# Side-chain replacements in a minibinder against a phage tail spike

The target was the Peptidase S74 domain of an Escherichia phage tail spike protein.

Target sequence: SDADHKYGISSINTKVLKAWSRVGFKQYGLNSEAERNLDSIHFGVLAQDIVAAFEAEGLDAIKYGIVSFEEGRYGVRYSEVLILEAAYTRHRLDKLEEMYATN

Starting binder sequence: MSLKEVFEEMRRDFQRGQALVQAAAESGQASPEEAEELRQEIGEQFGRFVRLLFAAQRGEDDFN

A model of the two together, with the target as the first chain:
Amino acid sequence: SDADHKYGISSINTKVLKAWSRVGFKQYGLNSEAERNLDSIHFGVLAQDIVAAFEAEGLDAIKYGIVSFEEGRYGVRYSEVLILEAAYTRHRLDKLEEMYATN
Amino acid sequence: MSLKEVFEEMRRDFQRGQALVQAAAESGQASPEEAEELRQEIGEQFGRFVRLLFAAQRGEDDFN
């Protein structure tokens, strides 16, 4: 998106990538759906797991916008999660490419 | 960046990963066993990404 509307632009911190690598994927039902007699199973990640993984790297997950905490409730911003997963994947591919380079 | 653009970048990256492993196997830099393990890992990563994409498309996260 437009750089003219942003500040402090840099590469993603590798500690963020390391923290992200520790977050497991989960499946679950939603309480709001159960209240409406809907029992679908969803795939996702837990905000609490992201917070714990970031804390292990000395990072505050709330500051990063990937999770939020409002009115006693955690949330996950999946648009941010998708970008982070994509960056992590590219990071791993760059390392794989370096491993097999003839240098 | 839109969800479609993120998906297309990720799809290209997974294809890149498969090509890297194939080239390493053909050159002998990766054993057949090592290459197969890497292919499975790359495929699993793509599967996880697709699940995250579905979560984002549902708008069902706690704040979206």

All structures and changes in binding described here were computed, and none was measured.

## 1. Ala55Leu + Arg58Tyr + Glu60Ile + Phe63Gln

In the starting binder, the first reference, Ala55 touched target Tyr78, Arg58 hydrogen-bonded to target His42 and Phe43, Glu60 made only glancing contacts, and Phe63 lay against target Ser68 and Gly75. The mutant came out about level in the prediction and was not kept. Leu55 and Ile60 met target Tyr78, and Gln63 hydrogen-bonded to target Tyr28 and Tyr78, perhaps offsetting the disengagement of Tyr58.

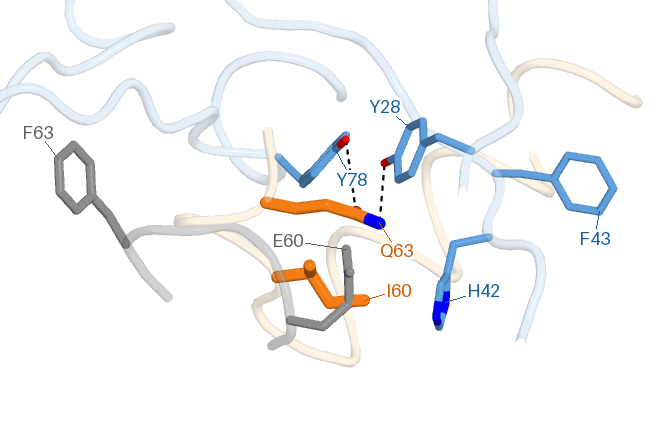
Phe63Gln and Glu60Ile near target Tyr28, His42, Phe43 and Tyr78, with the old binder superimposed on the new pose (old side chains gray, new orange, target blue). In every panel, a dashed line is a polar contact in that particular model; the text follows the consensus of the predictions, so the two can differ.

## 2. Val6Met + Ala24Trp + Gln29Leu

Binder Val6 grazed target Leu82 and Ile83, while Ala24 and Gln29 rested on target Tyr100, Gln29 also hydrogen-bonding to its backbone. By the model, this mutant was less likely to bind. It could not be placed reliably, so its contacts offered no explanation.

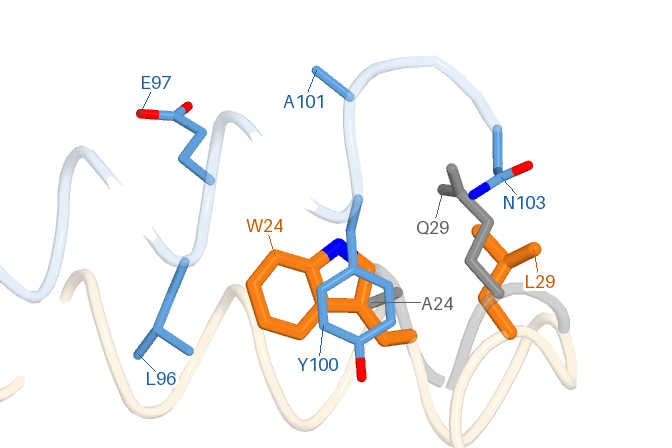
Ala24Trp and Gln29Leu with target Leu96, Glu97 and Tyr100.

## 3. Met10Ile + Arg16Val + Glu34Met + Asp62Leu

Binder Met10 touched target Ala86 and Thr89, and Arg16 formed salt bridges with target Asp94 and Glu97; binder Glu34 and Asp62 made little contact. The replacements were predicted to destabilize the complex. The pose was uncertain, and loss of the arginine's charge was only one possible cause.

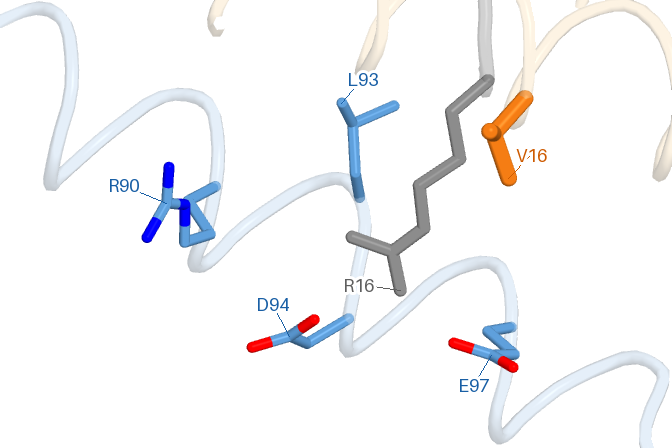
Arg16Val with target Arg90, Leu93, Asp94 and Glu97.

## 4. Asp13Glu + Glu60Val + Asp61Tyr + Phe63Ser

Binder Asp13 paired with target Arg90. In the binder's tail, Glu60 was scarcely engaged, Asp61 hydrogen-bonded to the backbone of target Tyr78, and Phe63 touched target Ser68 and Gly75. The mutant was expected to be a weaker binder. No dependable pose emerged to show why.

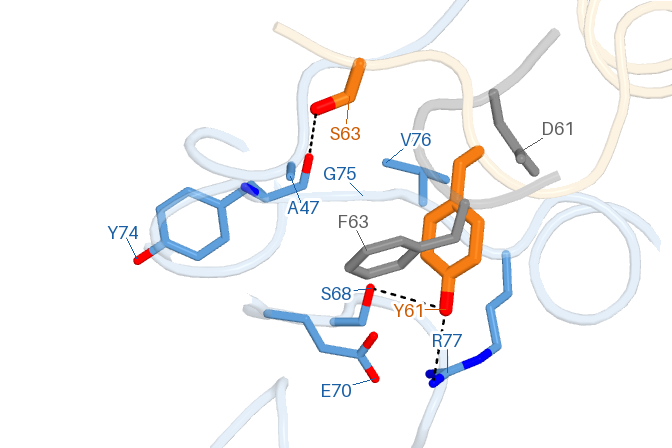
Asp61Tyr and Phe63Ser with target Ser68, Gly75, Val76 and Arg77.

## 5. Val21Ser + Glu41Val + Leu52Met

Binder Val21 brushed target Leu96, Glu41 paired with target Arg92, and Leu52 sat among target Phe25, Tyr78, Val81 and Glu85. This combination came out behind in the prediction, leaving the starting design as the reference. Its placement was uncertain, though removing a salt bridge or reshaping a well-enclosed side chain could have been costly.

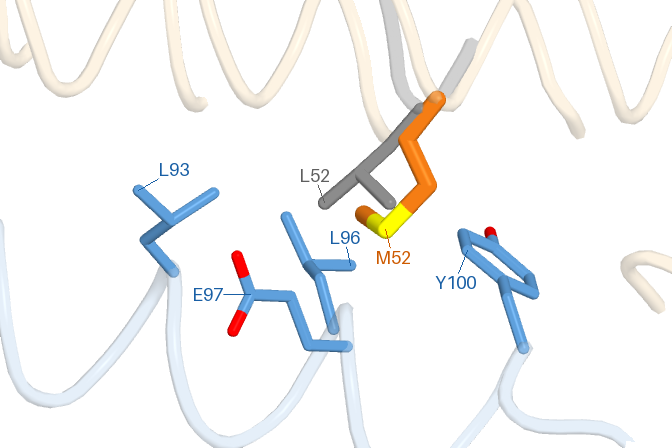
Leu52Met with target Leu93, Leu96, Glu97 and Tyr100, the old binder superimposed on the new pose.

## 6. Leu20Ile + Arg51Ile + Asp62Ile

Leu20, in the binder's first helix, touched target Glu97; Arg51, in its second, touched target Phe43; and Asp62 skimmed target Arg73 and Val76. The replacements were predicted to stabilize the complex, and the mutant became the reference. Ile20 additionally reached target Leu96 and Ile51 reached target Phe25, while Ile62 stayed peripheral. Broader nonpolar contact probably helped, although no replacement was isolated.

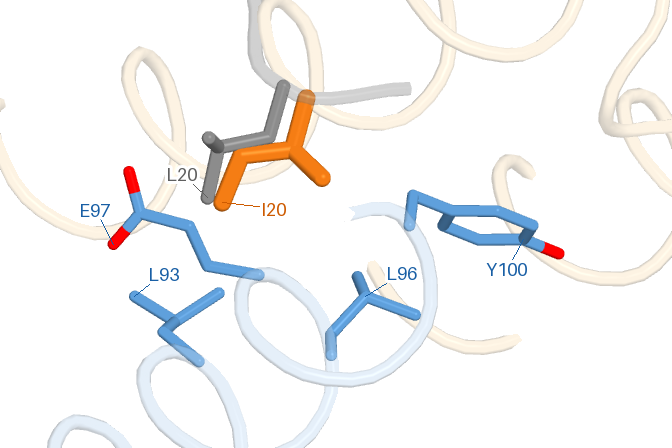
Leu20Ile with target Leu93, Leu96, Glu97 and Tyr100.

## 7. Asp13Glu

In the new reference, binder Asp13 lay against target Leu93. Predicted binding hardly changed, and aspartate was retained. The longer glutamate formed a salt bridge with target Arg90, but binder Arg16 slipped off target Leu93, suggesting an even trade.

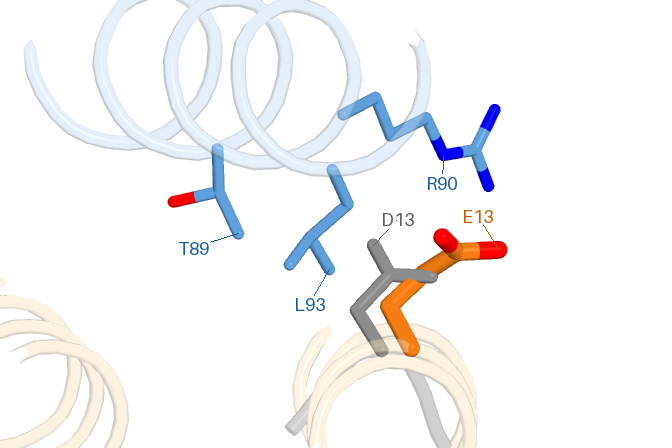
Asp13Glu with target Thr89, Arg90 and Leu93.

## 8. Arg48Ile

Arg48, in the binder's second helix, leaned on target Phe25, close to the like charge of target Arg92. The model rated the mutant less likely to bind, and it was discarded. Ile48 still touched Phe25, but binder Ile51 no longer did, and binder Glu41 lost its salt bridge to Arg92. These losses may have outweighed any relief of repulsion.

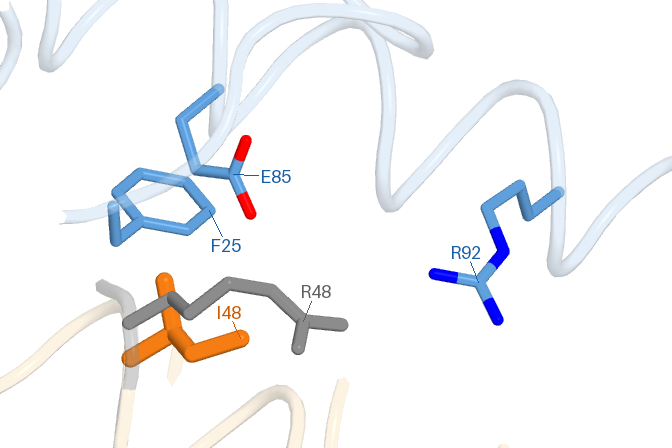
Arg48Ile with target Phe25, Glu85 and Arg92.

## 9. Leu53Phe

Binder Leu53, also in the second helix, contacted target Leu82. The mutant was expected to be a stronger binder and became the reference. Phe53 kept the same partner, so the contacts did not explain the gain, although the larger ring may have covered the leucine more fully.

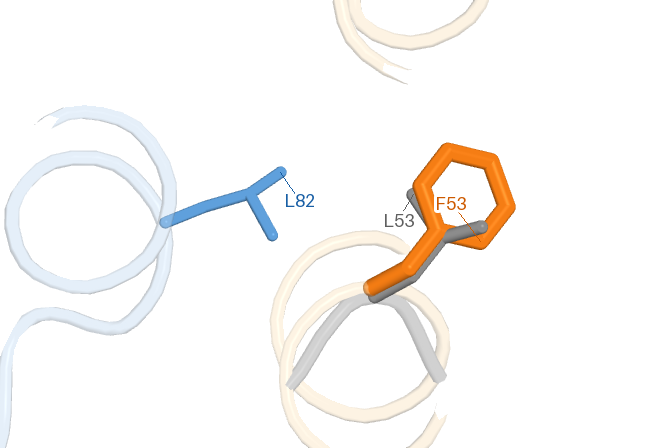
Leu53Phe with target Leu82.

## 10. Phe63Met

In the binder's tail, Phe63 now only grazed target Leu30, Arg73 and Tyr74. The prediction was essentially a tie, and the reference stood. The flexible methionine settled against Arg73 and Tyr74, possibly balanced by the loss of the salt bridge between binder Glu9 and target Arg90.

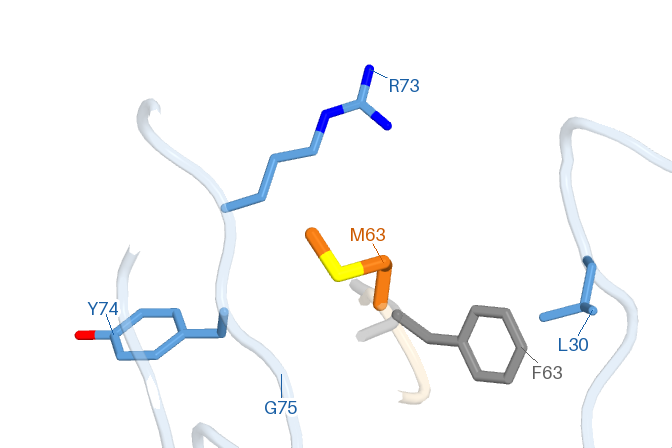
Phe63Met with target Leu30, Arg73, Tyr74 and Gly75.

## 11. Arg16Leu

Binder Arg16 lay across target Leu93 and paired with target Asp94 and Glu97. Leucine was predicted to destabilize the complex and was not kept. It scarcely reached Leu93 or Glu97, suggesting that a short, uncharged side chain was poorly suited to this acidic patch.

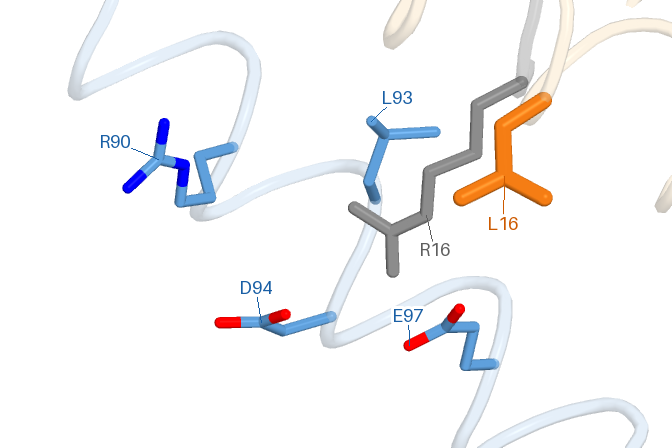
Arg16Leu with target Arg90, Leu93, Asp94 and Glu97.

## 12. Ile20Leu + Gln29Glu + Asp61Arg

Binder Ile20 touched target Leu96 and Glu97, Gln29 hydrogen-bonded to the backbone of target Tyr100, and Asp61 engaged target Val76 and Tyr78. The mutant fell behind the reference in the prediction. Leu20 kept the same partners, but Glu29, lacking an amide donor, lost the hydrogen bond, and Arg61 made no lasting contact. The missing bond to Tyr100 or the altered charges might have been responsible.

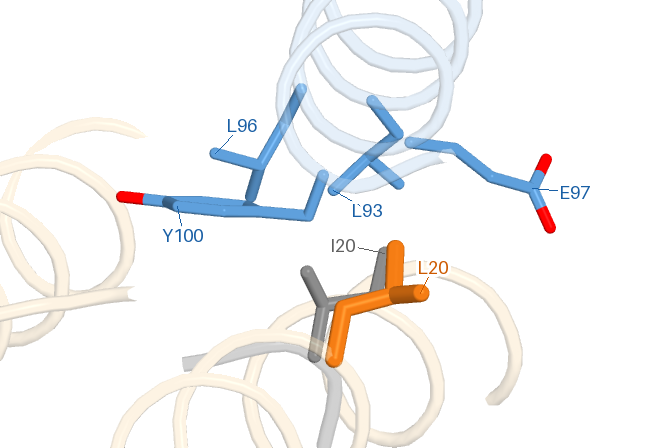
Ile20Leu with target Leu93, Leu96, Glu97 and Tyr100.

## 13. Ala24Phe + Ile42Phe + Phe63Tyr

Binder Ala24 sat against target Tyr100, Ile42 brushed target Leu96, and Phe63 was loosely engaged near target Arg73. This mutant was expected to be a far weaker binder and was dropped. Phe24 contacted target Leu96, Met99 and Tyr100, Phe42 met target Leu93 and Leu96, and Tyr63 engaged Arg73. However, Tyr100 lost its hydrogen bond from binder Gln29 and its contact with binder Ala30, so the added rings may have crowded out an existing fit.

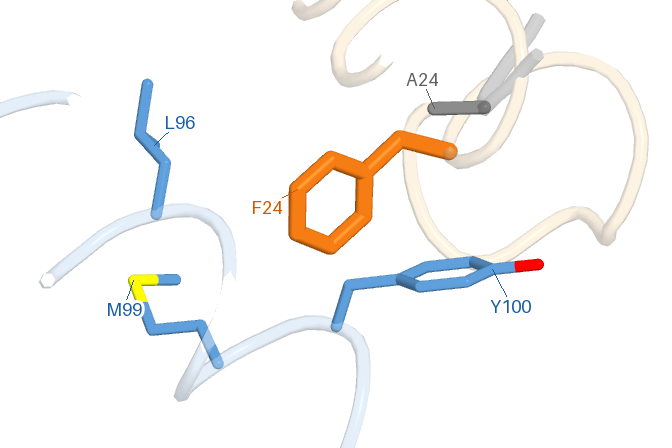
Ala24Phe with target Leu96, Met99 and Tyr100.

## 14. Met10Gln + Ile20Leu + Ala30Ile + Ile62Asp

Binder Met10 touched target Ala86 and Thr89, and Ile20 touched target Leu96 and Glu97; binder Ala30 and Ile62 met target Tyr100 and Gly75, respectively. By the model, the mutant was about as likely to bind as the reference, which was retained. Gln10 hydrogen-bonded to Thr89 and Ile30 stayed on Tyr100, whereas Leu20 left Leu96 and Asp62 left Gly75. Gains and losses apparently cancelled.

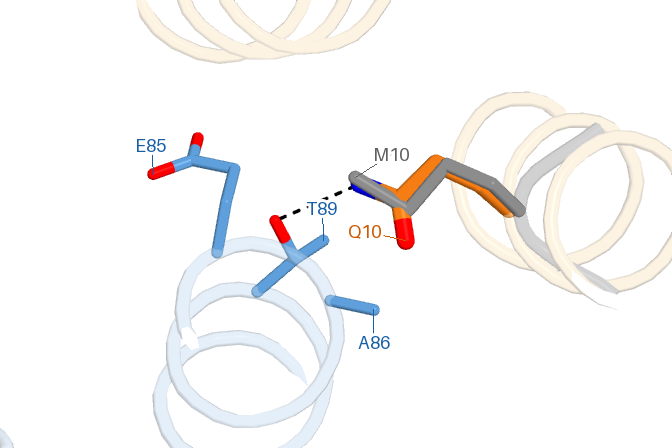
Met10Gln with target Glu85, Ala86 and Thr89.

## 15. Arg16Lys

Binder Arg16 bridged target Asp94 and Glu97 while resting on target Leu93. Lysine came out behind in the prediction, so arginine stayed. Lys16 held Leu93 and Glu97 but missed Asp94. Taken with the leucine result, this suggested that the site favored arginine's broad guanidinium group as well as its charge.

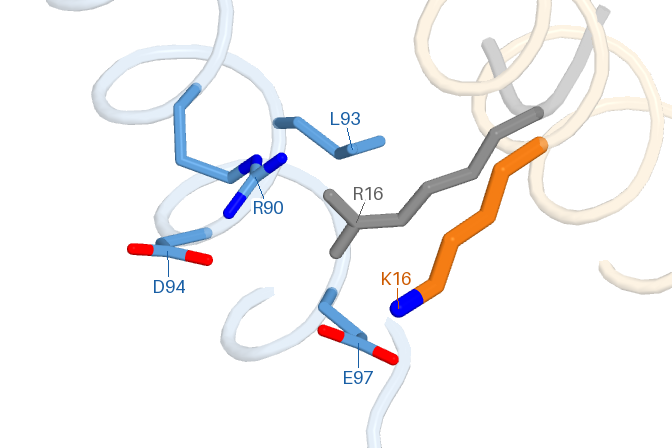
Arg16Lys with target Arg90, Leu93, Asp94 and Glu97.

## 16. Asp61Met

Binder Asp61 touched target Tyr78 and shared a backbone hydrogen bond with target Val76. The replacement was predicted to leave the complex about as stable and was not adopted. Met61 found no consistent partner, implying that these tail contacts contributed little.

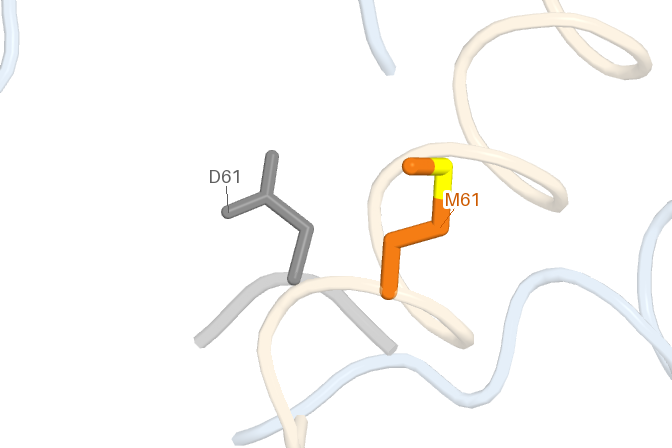
Asp61Met, with the old binder superimposed on the new pose and no target residue near enough to draw.

## 17. Ala55Met + Ile62Tyr + Asn64Tyr

Binder Ala55 touched target Tyr78, Ile62 touched target Gly75, and the terminal Asn64 hardly reached the surface. The mutant finished roughly level in the prediction, leaving the reference unchanged. Met55 stayed on Tyr78, Tyr62 hydrogen-bonded to target Val76 and Arg77, and Tyr64 to target Tyr28 and Arg73. The cost of ordering a flexible tail may have absorbed the benefit.

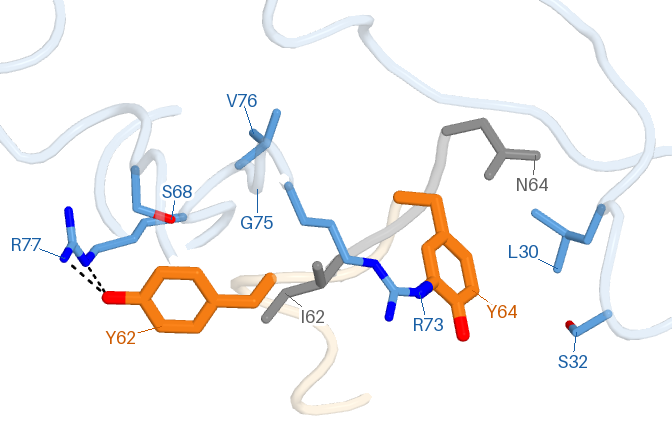
Asn64Tyr and Ile62Tyr with target Leu30, Arg73, Val76 and Arg77, the old binder superimposed on the new pose.

## 18. Glu9Met + Val21Ile + Ala23Arg + Ala56Val

Binder Glu9 paired with target Arg90, Val21 grazed target Leu96, Ala23 had no regular partner, and Ala56 touched target Tyr78. The mutant came out ahead in the prediction and became the reference. Arg23 formed a salt bridge with target Glu97, and Val56 added contact with target Leu82. Met9 gave up its position's salt bridge, and Ile21 remained marginal. The new contacts plausibly outweighed the loss, but the replacements were not tested separately.

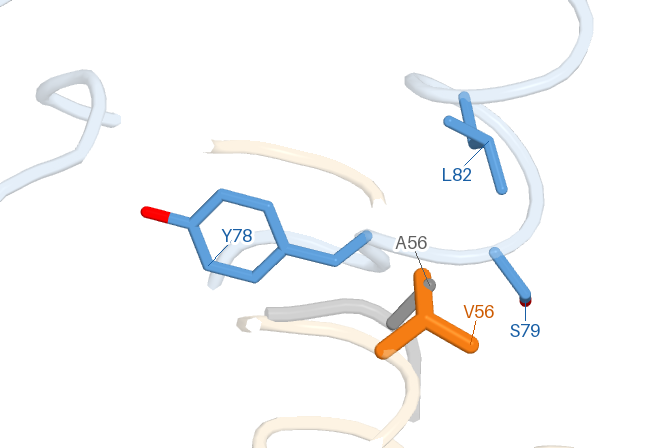
Ala56Val with target Tyr78, Ser79 and Leu82.

## The best design and the target's preferences

Mutant 18 was the best overall, carrying Glu9Met + Leu20Ile + Val21Ile + Ala23Arg + Arg51Ile + Leu53Phe + Ala56Val + Asp62Ile. It was expected to be a far stronger binder than the starting design, although its interface was predicted with only moderate confidence.

Final binder sequence: MSLKEVFEMMRRDFQRGQAIIQRAAESGQASPEEAEELRQEIGEQFGRFVILFFAVQRGEDIFN

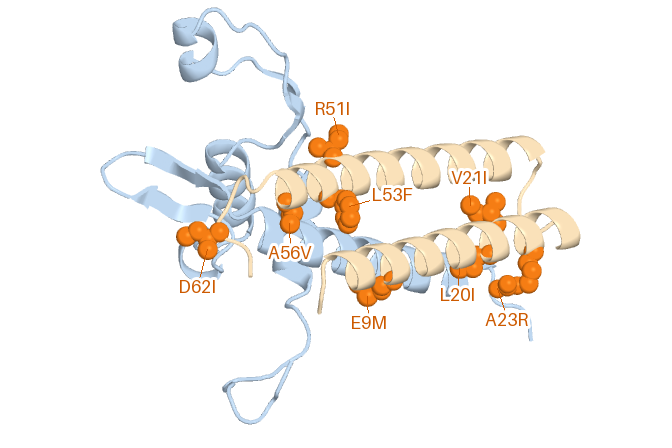
The final complex, with the target pale blue, the binder pale orange and side chains that differ from the start as orange spheres.

The predictions favored nonpolar side chains on the binder's second helix, with Ile51, Leu52, Phe53 and Val56 covering target Phe25, Phe43, Tyr78 and Leu82. Only Phe53 was shown to help on its own. The preference did not extend to binder position 48, where arginine outperformed isoleucine.

On the first helix, the predictions favored complementary charges. Binder Arg16 served target Asp94 and Glu97 better than leucine or lysine did, and either acid at binder position 13 suited target Arg90. Binder Ile20 and Arg23, near target Leu96 and Glu97, each belonged to a favorable combination.

Around target Tyr100, the favored designs kept a small residue at binder position 24 and a hydrogen-bond donor at 29, although this evidence came from combined replacements. Extra contacts from the binder's tail brought no clear predicted gain. By the model, the changes to avoid were replacing binder Arg16, putting isoleucine at binder position 48, and crowding target Leu96 and Tyr100 with large aromatic rings.